# Nanobody Recognition of Phosphoribosyl-ATP Pyrophosphatase

Target, phosphoribosyl-ATP pyrophosphatase from Enterobacterales: MLVSIAPDCDNDTLLVLANPIGPTCHKGTSSCFGDTAHQWLFLYQLEQLLAERKSADPETSYTAKLYASGTKRIAQKVGEEGVETALAATVHDRFELTNEASDLMYHLLVLLQDQGLDLTTVIENLRKRHQ

Starting nanobody, numbered sequentially along the chain: QVQLVESGGGLVQAGGSLRLSCAASGSVSNIYLMGWYRQAPGKQREVVATSLSDGEIEYADSVKGRFTISRDNDKNTVDLQMNNLKPEDTADYYCRAAEGDDYVTKGKYWGQGTQVTVSS

Everything said here about structure or binding comes from computation; none of it has been measured in a laboratory.

## CDR3 opposite E96, E100 and D103

The first step is the substitution A98R, made in the starting nanobody. Predicted outcome: a gain of affinity. Position 98 sits in CDR3, where the binder's A98 has no steady contact with the target. In the model, R98 forms salt bridges with the target's E96, E100 and D103 and packs against N99. The likely reason is charge: a positive side chain now faces three acids. Binder residues L33, V104 and K106 also pick up packing contacts, with F95, D103 and Y62 respectively. A98R is carried forward.

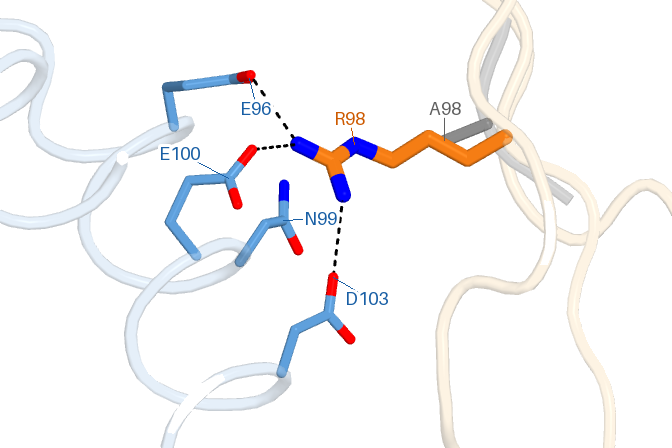
Close-up of A98R, with target residues E96, N99, E100 and D103. The close-ups each come from a single predicted structure, whose polar contacts are dashed; the text counts only contacts that most of the models share.

The next step is K108Y, near the end of CDR3. Relative to the best design so far, K108Y is predicted to weaken the association with the target greatly. The binder's K108 forms a salt bridge with the target's E100. With Y108 the model no longer settles on a reliable arrangement, so there are no new contacts to interpret. Tyrosine is neutral at this position's acidic partner, and the lost charge probably matters. K108 stays.

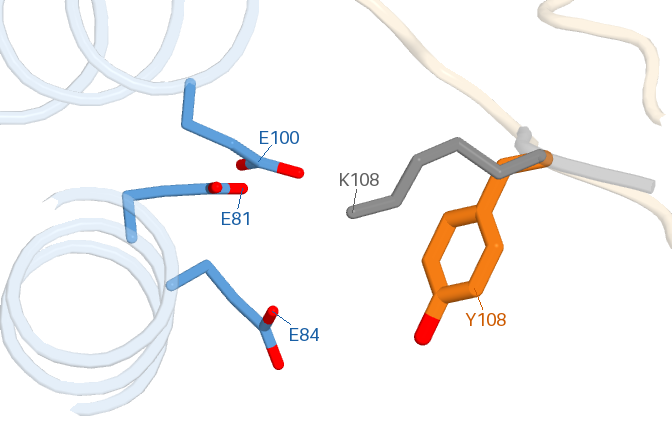
Close-up of K108Y, with target residues E81, E84 and E100.

Two CDR3 substitutions then arrive together, R98Y/T105V. The variant's predicted affinity decreases sharply. Before the change, the binder's R98 bridges the target's E96, E100 and D103, while T105 hydrogen-bonds to D103 through both its backbone and its side chain. Afterwards the pose is too uncertain to read. One substitution removes a positive charge and the other a hydroxyl group; either loss could contribute, and this step cannot divide the blame. Neither change is kept.

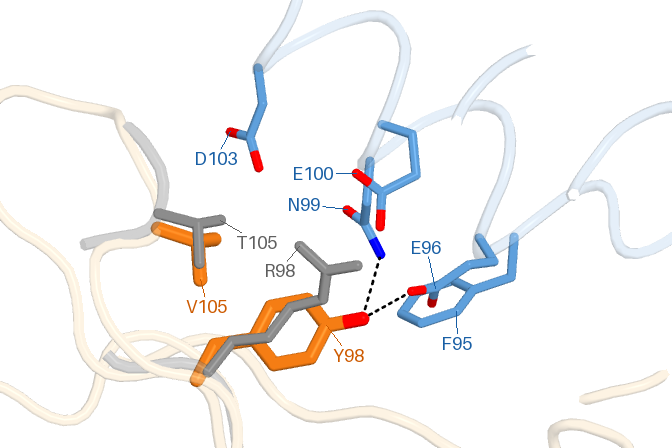
Close-up of R98Y/T105V, with target residues F95, E96, N99, E100 and D103.

## CDR2 beside F95

The step here is T50V, in CDR2. Under T50V, the predicted affinity of the binder hardly moves. The binder's T50 packs against the target's F95; V50 keeps only a marginal contact with it, and the binder's L33 loses its own packing on F95. Threonine and valine are similar in size, and neither offers much surface to an aromatic ring, which may be why the exchange matters so little. The best design so far keeps T50.

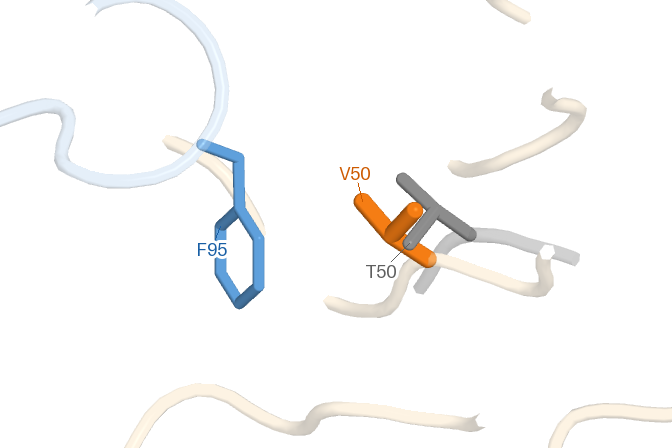
Close-up of T50V, with target residue F95.

## CDR3 from R96 to T105

R96K comes next, at the start of CDR3. Against the target, the R96K variant is predicted to perform on par with the best design so far. The binder's R96 forms a salt bridge with the target's E96, and K96 forms one too. Elsewhere, the binder's K108 gains a salt bridge with E84, while L33 loses its packing on F95. Since both residues are positively charged, the preserved charge plausibly explains the level result. R96 is retained.

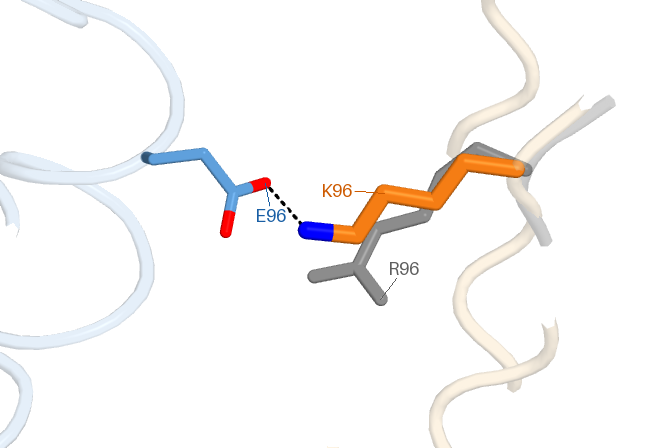
Close-up of R96K, with target residue E96.

The following step is Y103E, in the middle of CDR3. Predicted outcome: a large loss of affinity. The binder's Y103 packs on the target's F42 and L49, both hydrophobic. With E103 the model gives no dependable placement. A charged carboxylate is a poor match for a greasy surface, so polarity is the likely problem. Y103 remains in the best design so far.

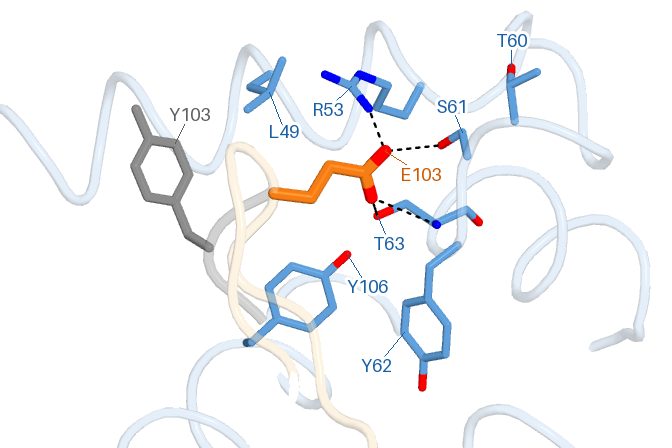
Close-up of Y103E, with target residues L49, R53, T60, S61, Y62, T63 and Y106.

T105Y returns to the threonine that meets D103. Relative to the best design so far, T105Y is predicted to weaken the association with the target greatly. The binder's T105 bonds to the target's D103 through its backbone and its side chain; with Y105, no trustworthy pose emerges. Tyrosine also carries a hydroxyl, so the difficulty is more likely its bulk than a lack of polarity. T105 stays.

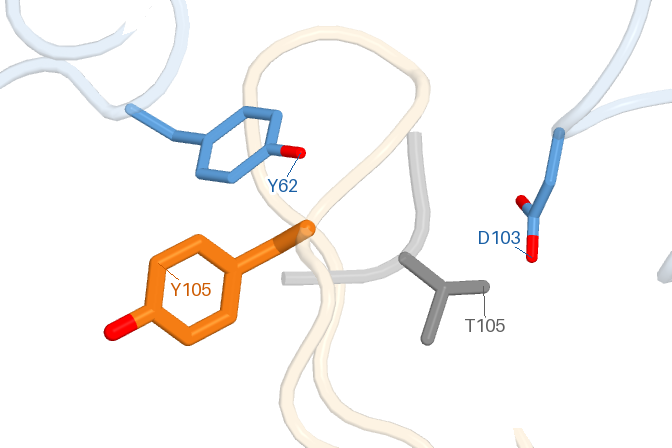
Close-up of T105Y, with target residues Y62 and D103.

## CDR1 and CDR2 around F95

This step pairs L33N in CDR1 with T50W in CDR2. The L33N/T50W variant's predicted affinity increases. In the binder, L33 and T50 both pack on the target's F95. Afterwards W50 packs there, while N33 has only a slight contact with N99; the binder's K106 also loses its packing on Y62. A broad aromatic side chain suits an aromatic partner, so W50 is a plausible source of the gain, but the two substitutions are not tested apart. Both are carried forward.

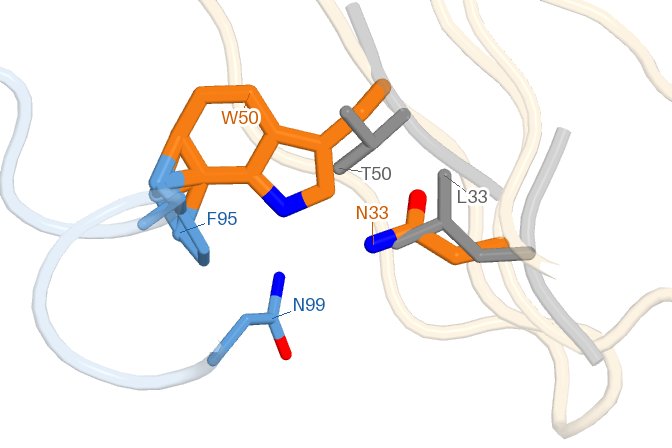
Close-up of L33N/T50W, with target residues F95 and N99.

## The middle of CDR3, with CDR1 position 33

R96V/Y103I changes two CDR3 positions at once. Under this pair, the predicted affinity moves sharply downward. The binder's R96 gives up its salt bridge with the target's E96, and V96 finds no steady partner. I103 still packs on hydrophobic F42, and also on L46 and Y106, but loses L49. The binder's D102 gains hydrogen bonds to S61 and to the backbones of Y62 and T63, yet loses packing on L49. The missing charge at 96 may weigh heavily, though the share owed to Y103I is unresolved. Both original residues stay.

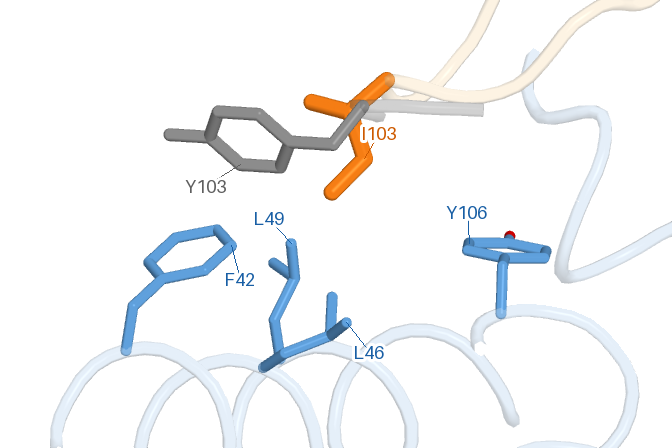
Close-up of Y103I, with target residues F42, L46, L49 and Y106.

The next step is G100L, also in CDR3. Against the target, the G100L variant is predicted to perform better than the best design so far. Neither G100 nor L100 has a steady contact with the target, so the contacts do not explain the gain. Leucine is less flexible than glycine, and a steadier loop is one possibility, but nothing here tests it. G100L is carried forward.

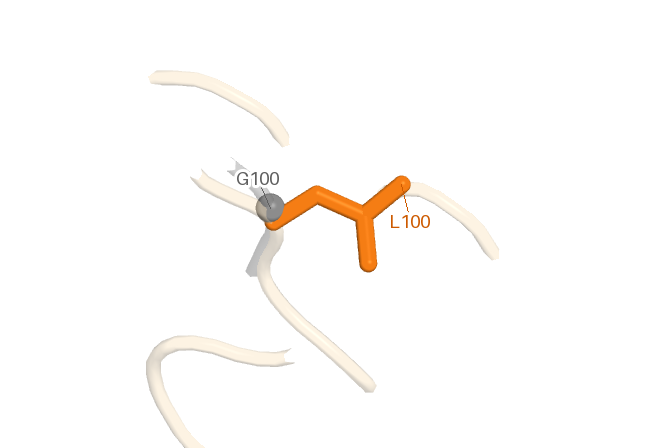
Close-up of G100L, with no target residue close enough to be drawn.

N33G/V104M combines a CDR1 substitution with one in CDR3. Predicted outcome: a large loss of affinity. The binder's N33, which now packs on the target's F95, becomes a glycine without steady contact. V104 packs on Y62, D103 and Y106; M104 keeps Y62 and Y106, gains H107 and loses D103. Methionine is longer than valine and may fit less well, but the loss at position 33 may also count. Neither substitution is adopted.

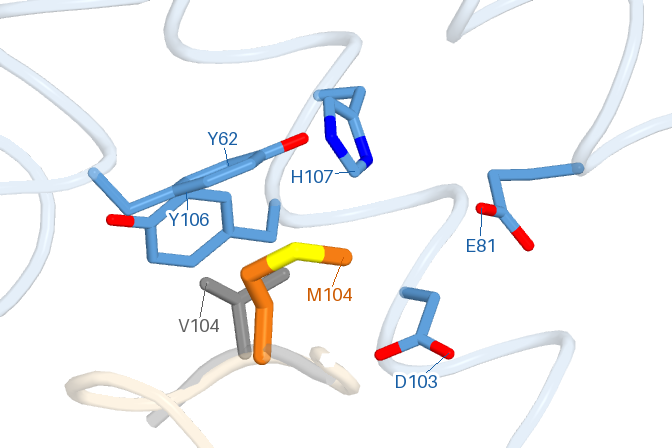
Close-up of V104M, with target residues Y62, E81, D103, Y106 and H107.

## CDR3 positions 98 and 104

R98A removes the arginine side chain installed earlier. Relative to the best design so far, R98A is predicted to weaken the association with the target greatly. The binder's R98 bridges the target's E96, E100 and D103 and packs on N99; A98 has no steady contact. The binder's K108 gains a salt bridge with E96, which evidently does not compensate in the prediction. Loss of both charge and reach is the likely cause. R98 stays.

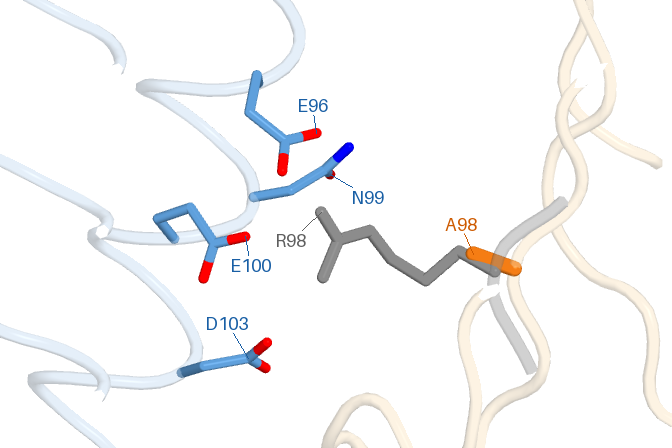
Close-up of R98A, with target residues E96, N99, E100 and D103.

R98L tests a hydrophobic side chain at the same position. The variant's predicted affinity decreases. L98 still packs on the target's N99, but all three salt bridges disappear. The binder's L52 also loses its packing on F95, and K108 loses its salt bridge with E84. Leucine has bulk but no charge to offer the acids, which probably explains the drop. The best design so far is unchanged.

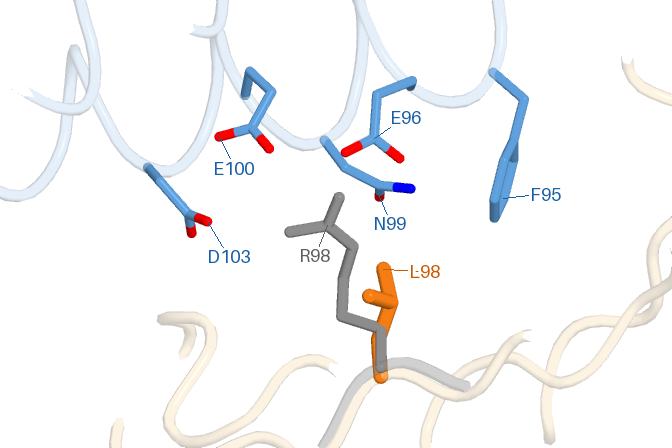
Close-up of R98L, with target residues F95, E96, N99, E100 and D103.

V104P moves back along CDR3 to the valine beside Y62. Under V104P, the predicted affinity moves sharply downward. The binder's P104 still packs on the target's Y62 and Y106 but loses D103, and the whole pose shifts. Proline restricts the backbone, which may disturb how the loop is presented. V104 is retained.

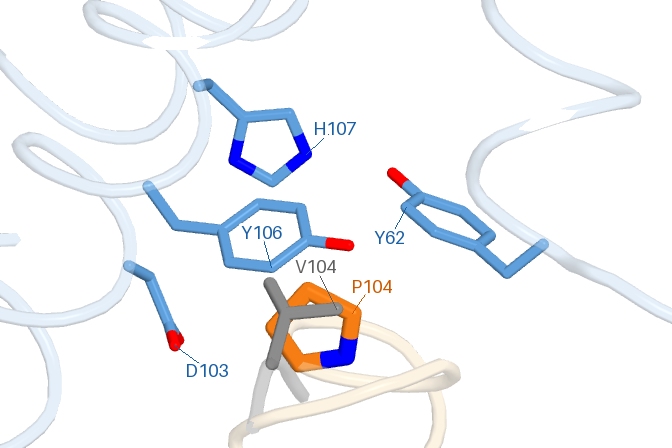
Close-up of V104P, with target residues Y62, D103, Y106 and H107.

R98H places a smaller, polar ring at position 98. Against the target, the R98H variant is predicted to perform worse than the best design so far. H98 packs on the target's F95 and N99 and hydrogen-bonds to E96, but makes no salt bridges. The binder's D101 loses its hydrogen bond to the backbone of Y62, and K108 loses E84. Histidine is mostly uncharged at neutral pH, so it probably answers the acids less fully. R98 remains.

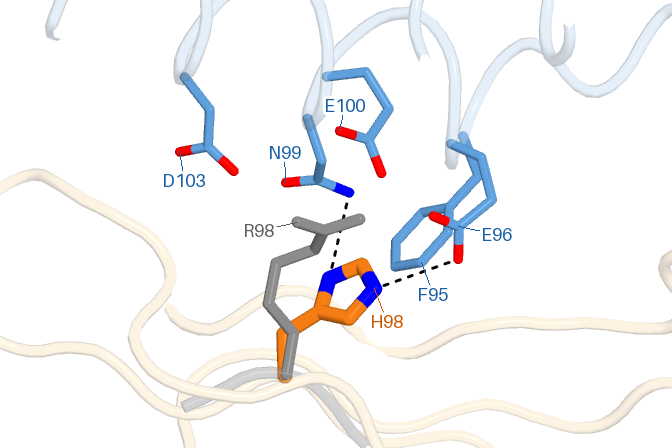
Close-up of R98H, with target residues F95, E96, N99, E100 and D103.

R98Y examines tyrosine at this position without a companion change. Predicted outcome: a loss of affinity. Y98 hydrogen-bonds to the target's E96 and packs on N99, and the binder's N33 gains a hydrogen bond to N99. The salt bridges with E96, E100 and D103 are gone, however, and a neutral side chain is again the likely weakness. R98 is kept.

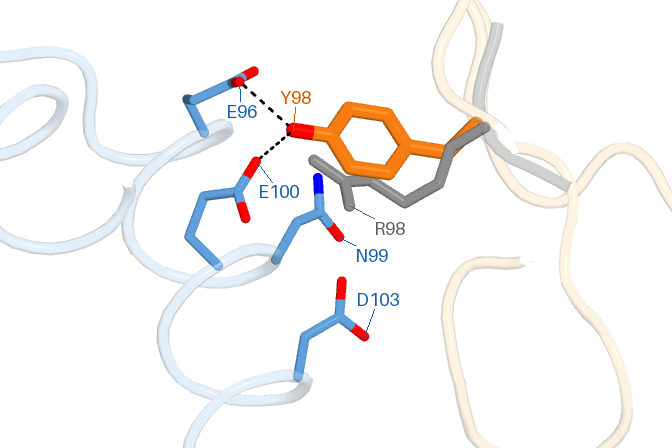
Close-up of R98Y, with target residues E96, N99, E100 and D103.

The overall best design therefore carries A98R, L33N, T50W and G100L. It is predicted to bind far better than the starting nanobody, with moderate confidence in its modelled interface.

Overall best nanobody: QVQLVESGGGLVQAGGSLRLSCAASGSVSNIYNMGWYRQAPGKQREVVAWSLSDGEIEYADSVKGRFTISRDNDKNTVDLQMNNLKPEDTADYYCRARELDDYVTKGKYWGQGTQVTVSS

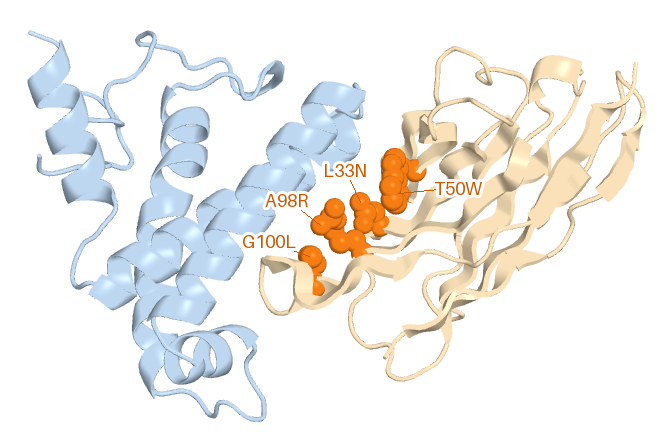
The whole final complex, with the target pale blue, the binder pale orange and the side chains that differ from the start shown as orange spheres.

## What this target wants from a binder

The predictions favor positive charge in CDR3 against the target's acids. At binder position 98, arginine outranks alanine, leucine, histidine and tyrosine, so contact or a hydrogen bond alone does not replace its bridges to E96, E100 and D103. At 96, lysine serves as well as arginine; valine appears only in a losing pair. At 108, lysine is favored over tyrosine, facing E100 and, in the final model, E84.

Between these charges, the binder needs a hydrophobic contact. Y103 suits the target's F42 and L49, and glutamate there is best avoided; isoleucine remains unjudged on its own. V104 sits against Y62, D103 and Y106, where proline is disfavored and methionine is suspect, having been tried only alongside N33G. T105 should stay small and able to hydrogen-bond to D103: tyrosine is disfavored, and valine fares badly in a pair.

Near F95, the predictions favor W50 together with N33, without showing which matters more, while valine at 50 changes little. L100 also helps, for reasons the contacts do not reveal.